Stepwise mutation of a minibinder against 1,4-dihydroxy-2-naphthoyl-CoA hydrolase

The target was a bacterial 1,4-dihydroxy-2-naphthoyl-CoA hydrolase, with the sequence: MSSRFDYHFRVQLHDIDAAGVVFFSHTLRHAHDAYEAFMAEMGFSLHDLIEAKQGLPLVHSEADYLRPMRHGDAVKIRLQVERLGDSSFTIAYQFFDSQGDKLARVRTTHVMLDLSNGSSMPLSEELRKSLAAYLE

The starting binder had the sequence: HLSDKELKQYYMLQALQIWYSAGAGAARLTITDGDMSLGLLDDATKEQLKNHLKVAKKTKNKDVKDIMLEAIEKRAKKKNIDLEEIEND

This is the structural model for those sequences.
């Protein structure tokens, strides 16, 4: 049985454009906030990885814009590991409103990078095991 | 001074925001290694295609409109949907 990671946020006034709808780039920002919280929860803060000369650059992102988000909306992001490779993984983010209706979907692919030489490298066994708990 | 690529990306983002704000419901933005593309969902419905087309027809900026129409036409072709029929609603 796979674990679940949920991240909650409320749409702020500074998130919206002149039309009263969340500016599209903030959807990706909220997904990233959820990703950082997820990694920190597992004990893999992104700051610590950089200090160890390791990176997880984002090499692919995809965002589906299903319904607009507006100021004051309470949003839940459900995070799942969609794919787990040797040196990379894909995270799926589903955005739900307070009634459970779909607002957006995001997918991001991250590659483990050795910052000392710029080459991809295998995920550590510890990180792999942690991510596998959320694999769908 | 923006390159042709950077200017096209700027118009893509304008198109995305217009569609999103209108609630058209099927826009997808993809970024791979710095390359940006705007399209419609693979499973976009005829109603969603119609909504995207209505918004595109109301869009005054030619560069933004062309990006919208290109994305709609590409998706309609892949789904074998006649845009002329949808347009007449």
């Amino acid at each position: 049985m796979s674990s679940r990671f949920d991240y909650h946020f409320r749409v702020q006034l500074h998130d919206i454009d002149a039309a009263g709808v969340v500016f599209f780039s903030h959807t990706l920002r909220h997904a990233h906030d959820a990703y950082e919280a997820f990694m920190a929860e597992m004990g893999f803060s992104l700051h610590d990885l950089i200090e160890a000369k390791q990176g997880l650059p984002l090499v692919h992102s995809e965002a589906d814009y299903l319904r607009p988000m507006r100021h004051g909306d309470a949003v839940k992001i459900r995070l799942q590991v969609e794919r787990l490779g040797d040196s990379s993984f894909t995270i799926a983010y589903q955005f739900f409103d307070s009634q459970g209706d779909k607002l957006a979907r995001v997918r991001t692919t991250h590659v483990m990078l050795d910052l000392s030489n710029g080459s991809s490298m295998p995920l550590s066994e510890e990180l792999r095991k942690s991510l596998a708990a959320y694999l769908e | 001074h923006l390159s042709d690529k950077e200017l096209k990306q700027y118009y893509m983002l304008q198109a995305l925001q217009i569609w999103y704000s209108a609630g058209a419901g099927a826009a997808r933005l993809t970024i791979t290694d710095g390359d940006m593309s705007l399209g419609l969902l693979d499973d976009a419905t005829k109603e969603q295609l119609k909504n995207h087309l209505k918004v595109a027809k109301k869009t005054k900026n030619k560069d933004v409109k062309d990006i919208m129409l290109e994305a709609i036409e590409k998706r309609a072709k892949k789904k074998n949907i006649d845009l002329e029929e949808i347009e007449n609603d």

All structures and outcomes described here were computed by a structure prediction model, not measured, and may not reflect real binding.

In the first step, the mutations L16A and T32K were expected to weaken binding greatly. In the starting design, L16 on the binder's first helix lay against target F24 and Y65, and T32 on its strand made a hydrogen bond to target H60. The variant could not be placed reliably on the target. Alanine may have left a gap beside the aromatic rings, or lysine may have been a poor substitute for the short, hydroxyl-bearing threonine.

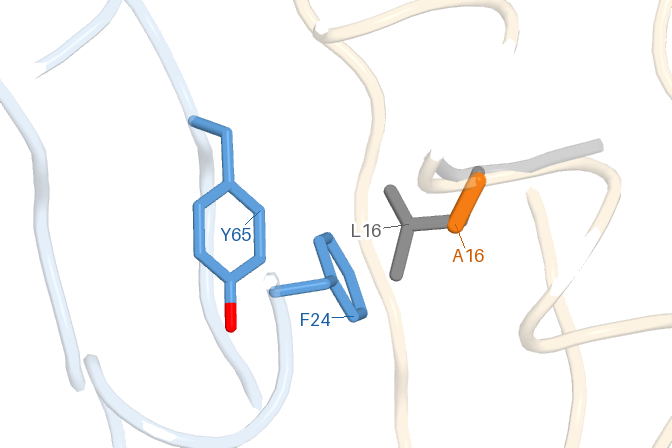
The L16A site beside target F24 and Y65, with the old side chain in gray, the new one in orange and target residues in blue. Dashes in these pictures mark polar contacts in a single prediction; the text counts only contacts that most of the models share.

According to the prediction, the Q17F/R28F variant bound far worse than the current lead, still the starting design. The binder's helical Q17 had hydrogen-bonded to target D17 and the backbone of F24, while R28 on its strand formed salt bridges with target E62 and D64. Phenylalanine can supply neither interaction, which may explain why no dependable binding mode emerged.

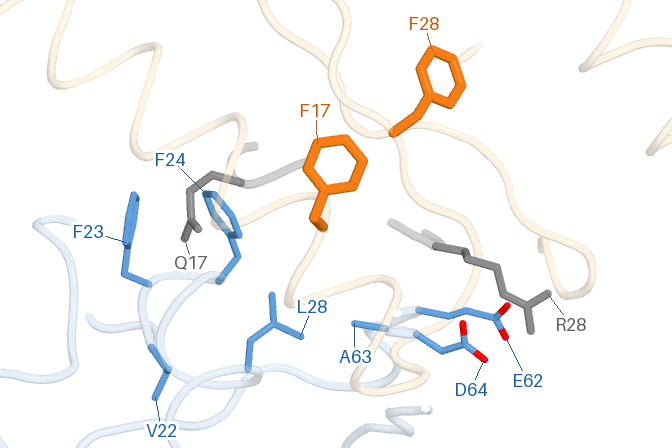
Q17F and R28F near target F23, F24, E62 and D64, with the variant laid onto the earlier design's pose.

The next pair, R28Y and I31N, had a strongly unfavorable predicted effect on binding and left the binder's position uncertain. Tyrosine again removed the positive charge facing target E62 and D64. Binder I31 had paired backbone to backbone with target S61; asparagine could in principle do the same, but it favors strands less than isoleucine does. Either mutation could have unsettled the strand.

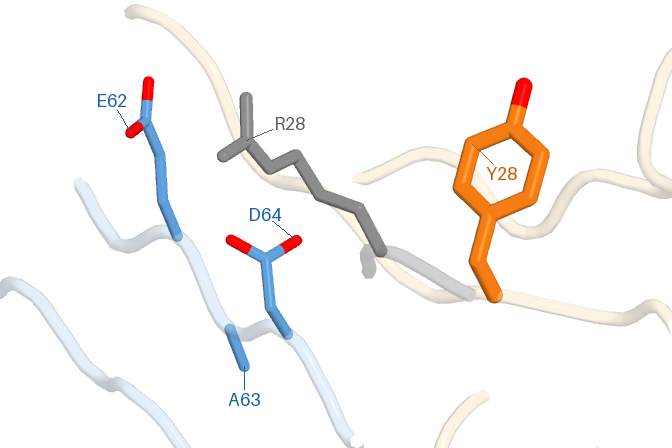
R28Y beside target E62, A63 and D64.

The S21T/L29F variant was predicted to bind about as well as the current lead, which was retained. At position 21 of the binder's helix, threonine only grazed target D17, A19 and V21, as serine had. On the strand, F29 kept the backbone hydrogen bond to target A63 but lost the leucine's contact with target F24, so the larger side chain brought no evident gain.

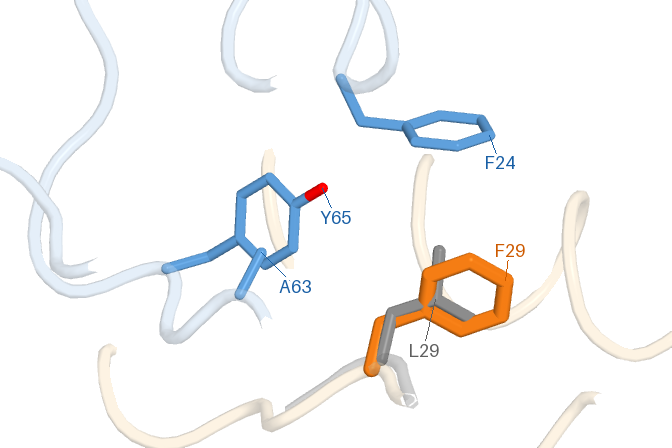
L29F with target F24, A63 and Y65.

Y20F and G23L were evaluated next, and this binder was predicted to bind much more weakly, with no reliable placement. The binder's helical Y20 had rested against target V21, F24, Y65 and P68 and hydrogen-bonded to the backbone of M69. Phenylalanine kept the ring but lacked the hydroxyl. Leucine may also have strained the binder's loop, where G23 had only brushed target P68.

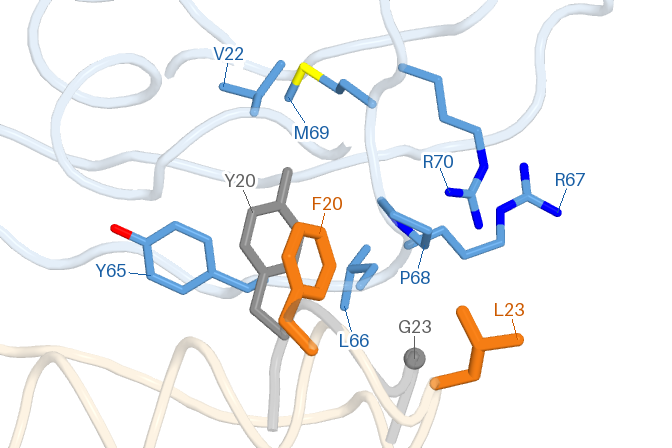
Y20F and G23L near target Y65, P68 and M69.

Combining L13H with L29F was expected to weaken binding severely. Binder L13, on the helix, and L29 had both touched target F24, and the variant had no well-defined position. Because L29F had been tolerated alongside S21T, suspicion fell on the histidine, or on the cost of changing two neighbors of F24 at once.

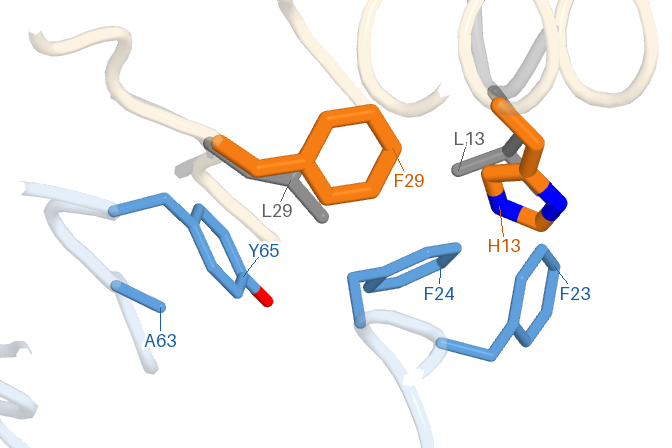
L13H and L29F around target F23, F24, A63 and Y65.

By the prediction, the G25I/A26K variant bound worse than the current lead. Both binder loop residues had previously made only glancing contact. I25 now lay against target L66, R67 and P68, while K26 touched L66 and formed a backbone hydrogen bond with Y65. Binder Y20 and S21 also gained hydrogen bonds, to the target's R67 backbone and D17 respectively. These added contacts did not explain the decline, although losing the glycine may have strained the loop.

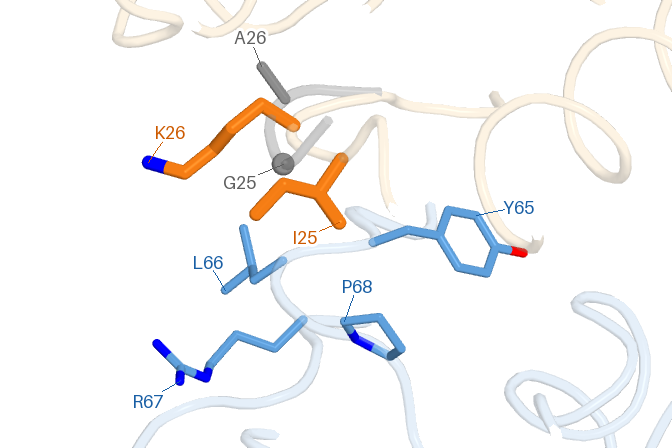
G25I and A26K alongside target Y65, L66, R67 and P68.

For Y20W with L29I, the computed effect on binding was highly unfavorable, and the complex could not be modelled with confidence. Tryptophan is bulkier than tyrosine and may not have reproduced its hydrogen bond to the target's M69 backbone. Isoleucine branches closer to the main chain than leucine and may have fitted less well against target F24.

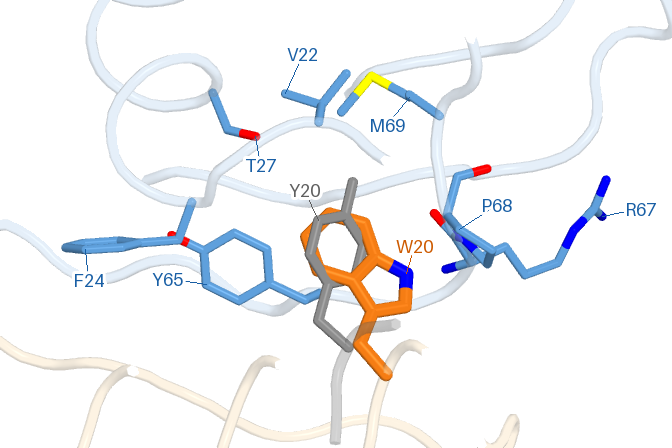
Y20W among target F24, Y65, R67, P68 and M69.

The L13F/Q17V variant was predicted to bind less avidly than the current lead. Binder F13 kept the contact with target F24 and extended it to F23. V17, however, scarcely reached target D17, giving up the glutamine's hydrogen bonds and its contacts with F23 and F24. That loss plausibly outweighed anything gained from the new aromatic ring.

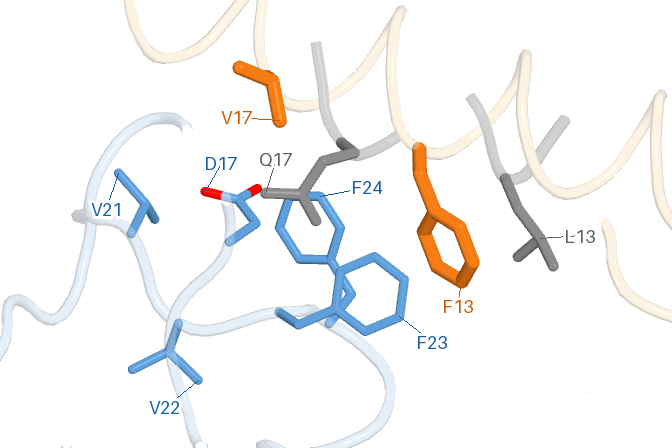
L13F and Q17V with target D17, F23 and F24.

When G25L and I31R were evaluated, predicted binding was far weaker and no trustworthy arrangement was found. The binder's loop again lost the glycine that had lain close to target Y65 and L66. On the strand, a long, charged arginine replaced the isoleucine paired with target S61. Both mutations could have disturbed the local backbone, and their effects could not be separated.

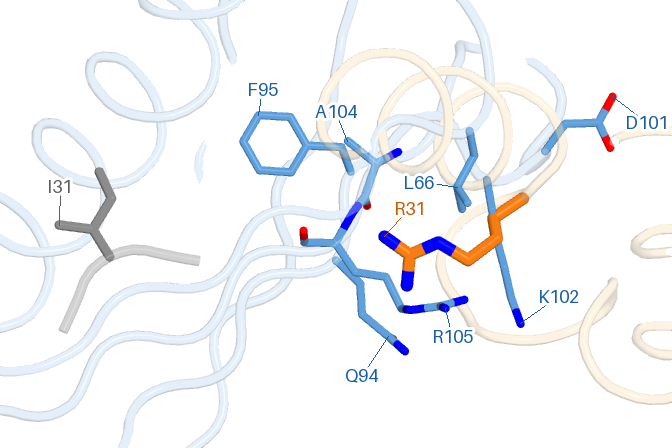
I31R with target L66, Q94, F95 and R105, the variant laid onto the earlier design's pose.

L13E together with A15V was expected to impair binding sharply, and the model could not settle on a complex. Glutamate put a negative charge where the binder's leucine had met the ring of target F24, probably a poor match. Binder A15 had no consistent contact with the target, but valine is a weaker helix former and could have acted indirectly.

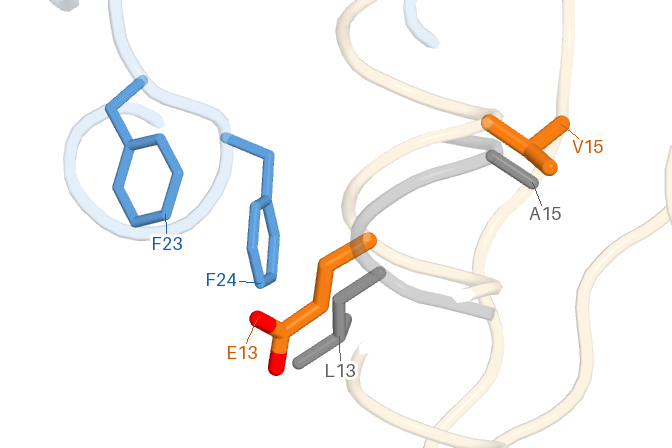
L13E and A15V, shown with target F23 and F24.

The prediction had the Y20M/S21G variant binding far worse than the current lead, again without a dependable placement. Methionine offered neither the ring that had rested among target V21, F24, Y65 and P68 nor a hydroxyl for the M69 backbone. Binder S21 had contributed little contact, but glycine may have loosened the helix. Tyrosine had now been replaced in three unfavorable variants, though always alongside another mutation.

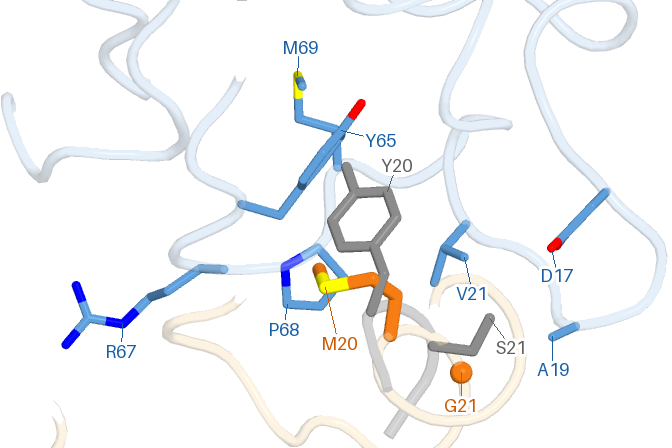
Y20M and S21G near target D17, A19, V21, Y65, P68 and M69.

L13K and A27P had a favorable predicted effect on binding, and this variant became the current lead. Binder K13 still lay against target F24, presumably through the hydrocarbon part of its side chain. On the strand, P27 retained the backbone hydrogen bond with target Y65 and added nonpolar contact with it; proline may also have stiffened this segment. Elsewhere, binder Q17 and Y20 gained hydrogen bonds to the backbones of target V22 and R67, and S21 gained one to target D17, while Y20 lost touch with F24. Neither mutation could be credited alone.

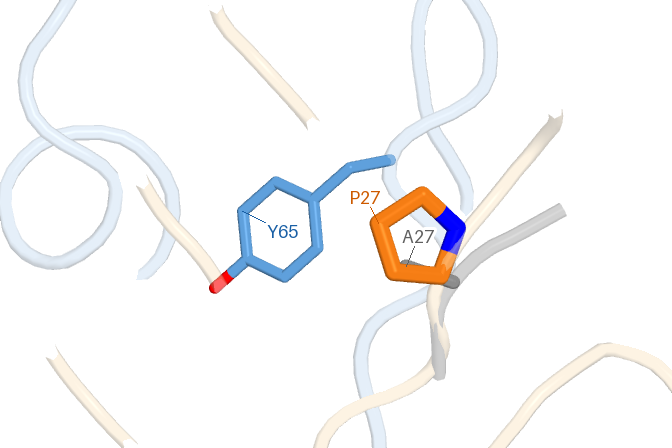
A27P beside target Y65.

Built on this new lead, the L29H/L41F variant was expected to bind much less avidly. Binder H29 kept the backbone bond to target A63 but exchanged contact with F24 for contact with L28 and Y65, including a hydrogen bond to the latter. In a binder loop, F41 touched target R105 as well as D64. Binder R28 came near a further like charge, target R107, and the recently gained hydrogen bonds to the V22 and R67 backbones disappeared. A polar histidine among largely nonpolar residues, or the bulk of F41, may have shifted the fit.

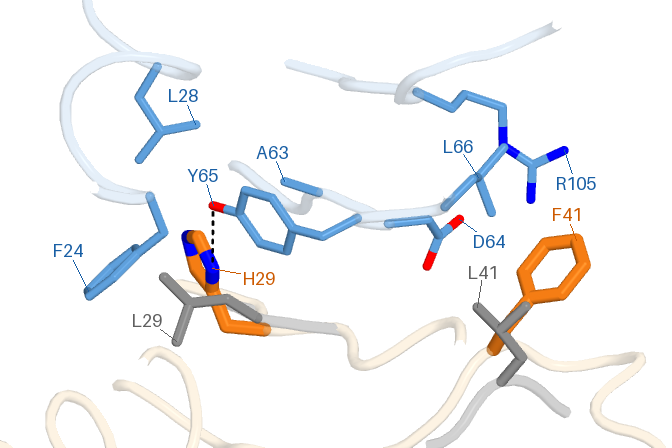
L29H and L41F with target F24, L28, D64, Y65 and R105.

The step that followed evaluated L41A and D66K, giving a binder predicted to bind more strongly, and both mutations were carried forward. Binder A41 still touched target D64, while position 66, on the binder's third helix, had no steady target contact before or after. A salt bridge appeared between binder D43 and target R105, perhaps because the smaller alanine let the loop approach. The gain came despite the loss of the hydrogen bonds from binder Y20 to the target's R67 backbone and from S21 to target D17.

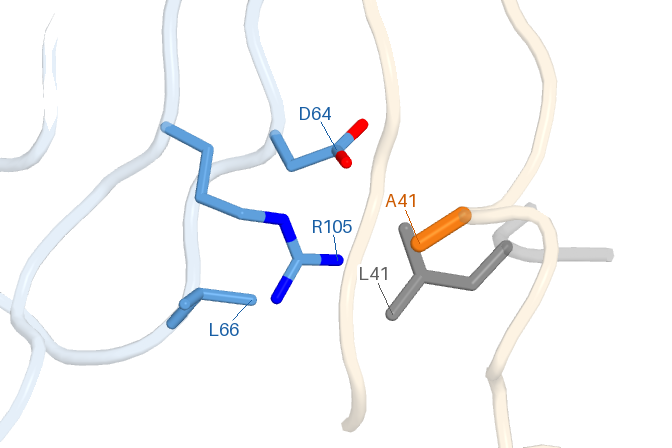
L41A near target D64, L66 and R105.

Adding S21R and D63H was expected to improve binding, and the variant became the current lead. Where serine had only skimmed the surface, binder R21 formed a salt bridge with target D17 and lay along A19 and V21. Arginine suits such a site, having a nonpolar stem and a charged tip. Binder position 63, on the third helix, remained without regular target contact, so the arginine was the more plausible cause, although it was not tested alone.

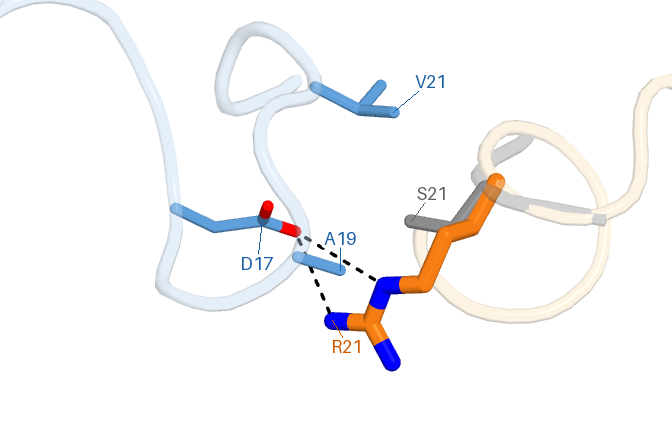
S21R with target D17, A19 and V21.

According to the prediction, the L29H/D33I variant bound far worse than the current lead, and its position on the target was unresolved. Histidine once more replaced the leucine next to target F24. Binder D33, in the loop after the strand, had made a backbone hydrogen bond with target V59, and isoleucine may have altered that loop's shape. Both variants containing H29 had fared poorly, consistent with a preference for a nonpolar residue there.

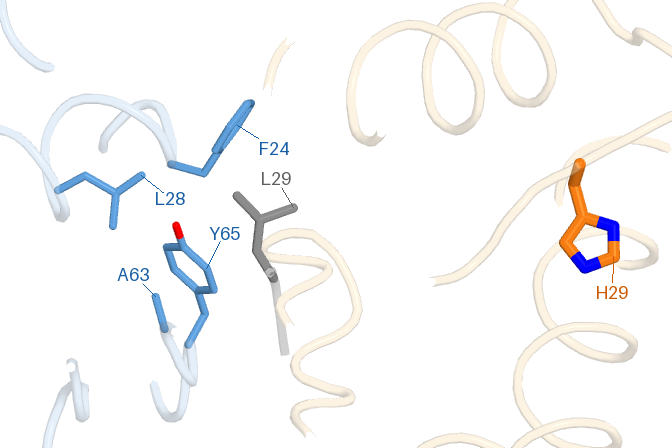
L29H near target F24, L28, A63 and Y65, with the variant laid onto the earlier design's pose.

The predicted effect of P27F with A71L was markedly unfavorable for binding. Like the proline, binder F27 touched target Y65 and kept the backbone hydrogen bond to it, and position 71 on the third helix made no lasting target contact. Binder Q17 lost its bond to the target's V22 backbone, and Y20 its contact with R67. These modest changes did not fully explain so large a decline; the loss of proline's rigidity may have contributed.

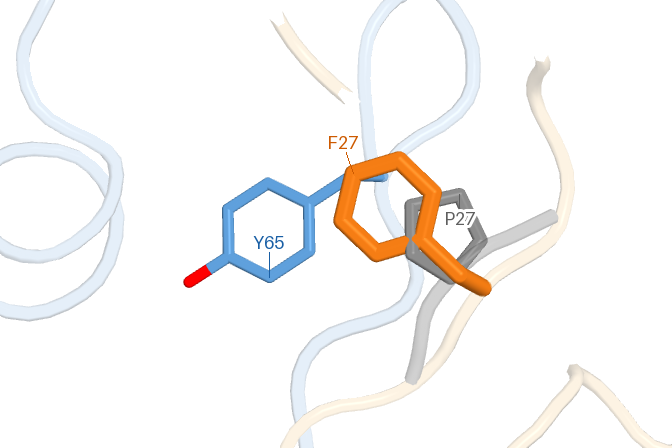
P27F beside target Y65.

The best design overall therefore carried L13K, S21R, A27P, L41A, D63H and D66K. Its interface was modelled with confidence, and it was predicted to bind far better than the starting design. Its sequence was: HLSDKELKQYYMKQALQIWYRAGAGAPRLTITDGDMSLGLADDATKEQLKNHLKVAKKTKNKHVKKIMLEAIEKRAKKKNIDLEEIEND

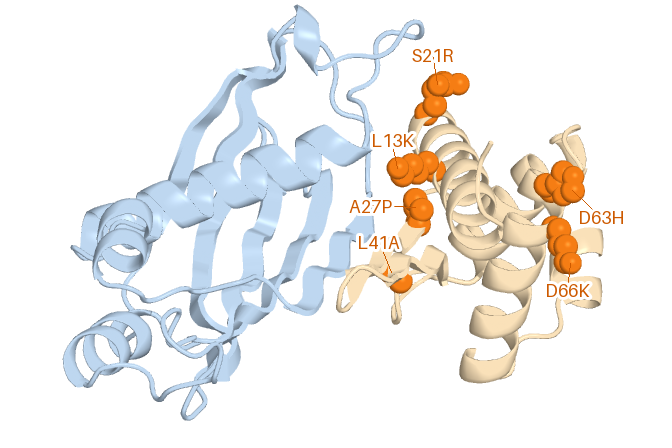
The whole final complex, with the target in pale blue, the binder in pale orange and side chains that differ from the start as orange spheres.

Taken together, the predictions favored a binder that paired a strand with the target's backbone at V59, S61, A63 and Y65 and laid a helix over the neighboring aromatic surface. Around target F24 and Y65, they favored leucine at binder positions 16 and 29, proline at 27, and a side chain with a long hydrocarbon portion, such as lysine, at 13. The polar contacts of the best design came from glutamine at 17, reaching target D17 and the V22 and F24 backbones; tyrosine at 20, reaching the M69 backbone; and threonine at 32, reaching H60. Charges were matched by binder R21 against target D17, R28 against E62 and D64, and D43 against R105, with a small residue nearby at 41.

The predictions disfavored variants that removed Y20, put nonpolar residues in place of Q17 or aromatic ones in place of R28, introduced histidine or glutamate beside target F24, made position 31 polar, or replaced the loop glycines at 23 and 25 with bulky residues. Since mutations were always made in pairs, these preferences remain inferences, and additional contacts alone did not ensure better predicted binding.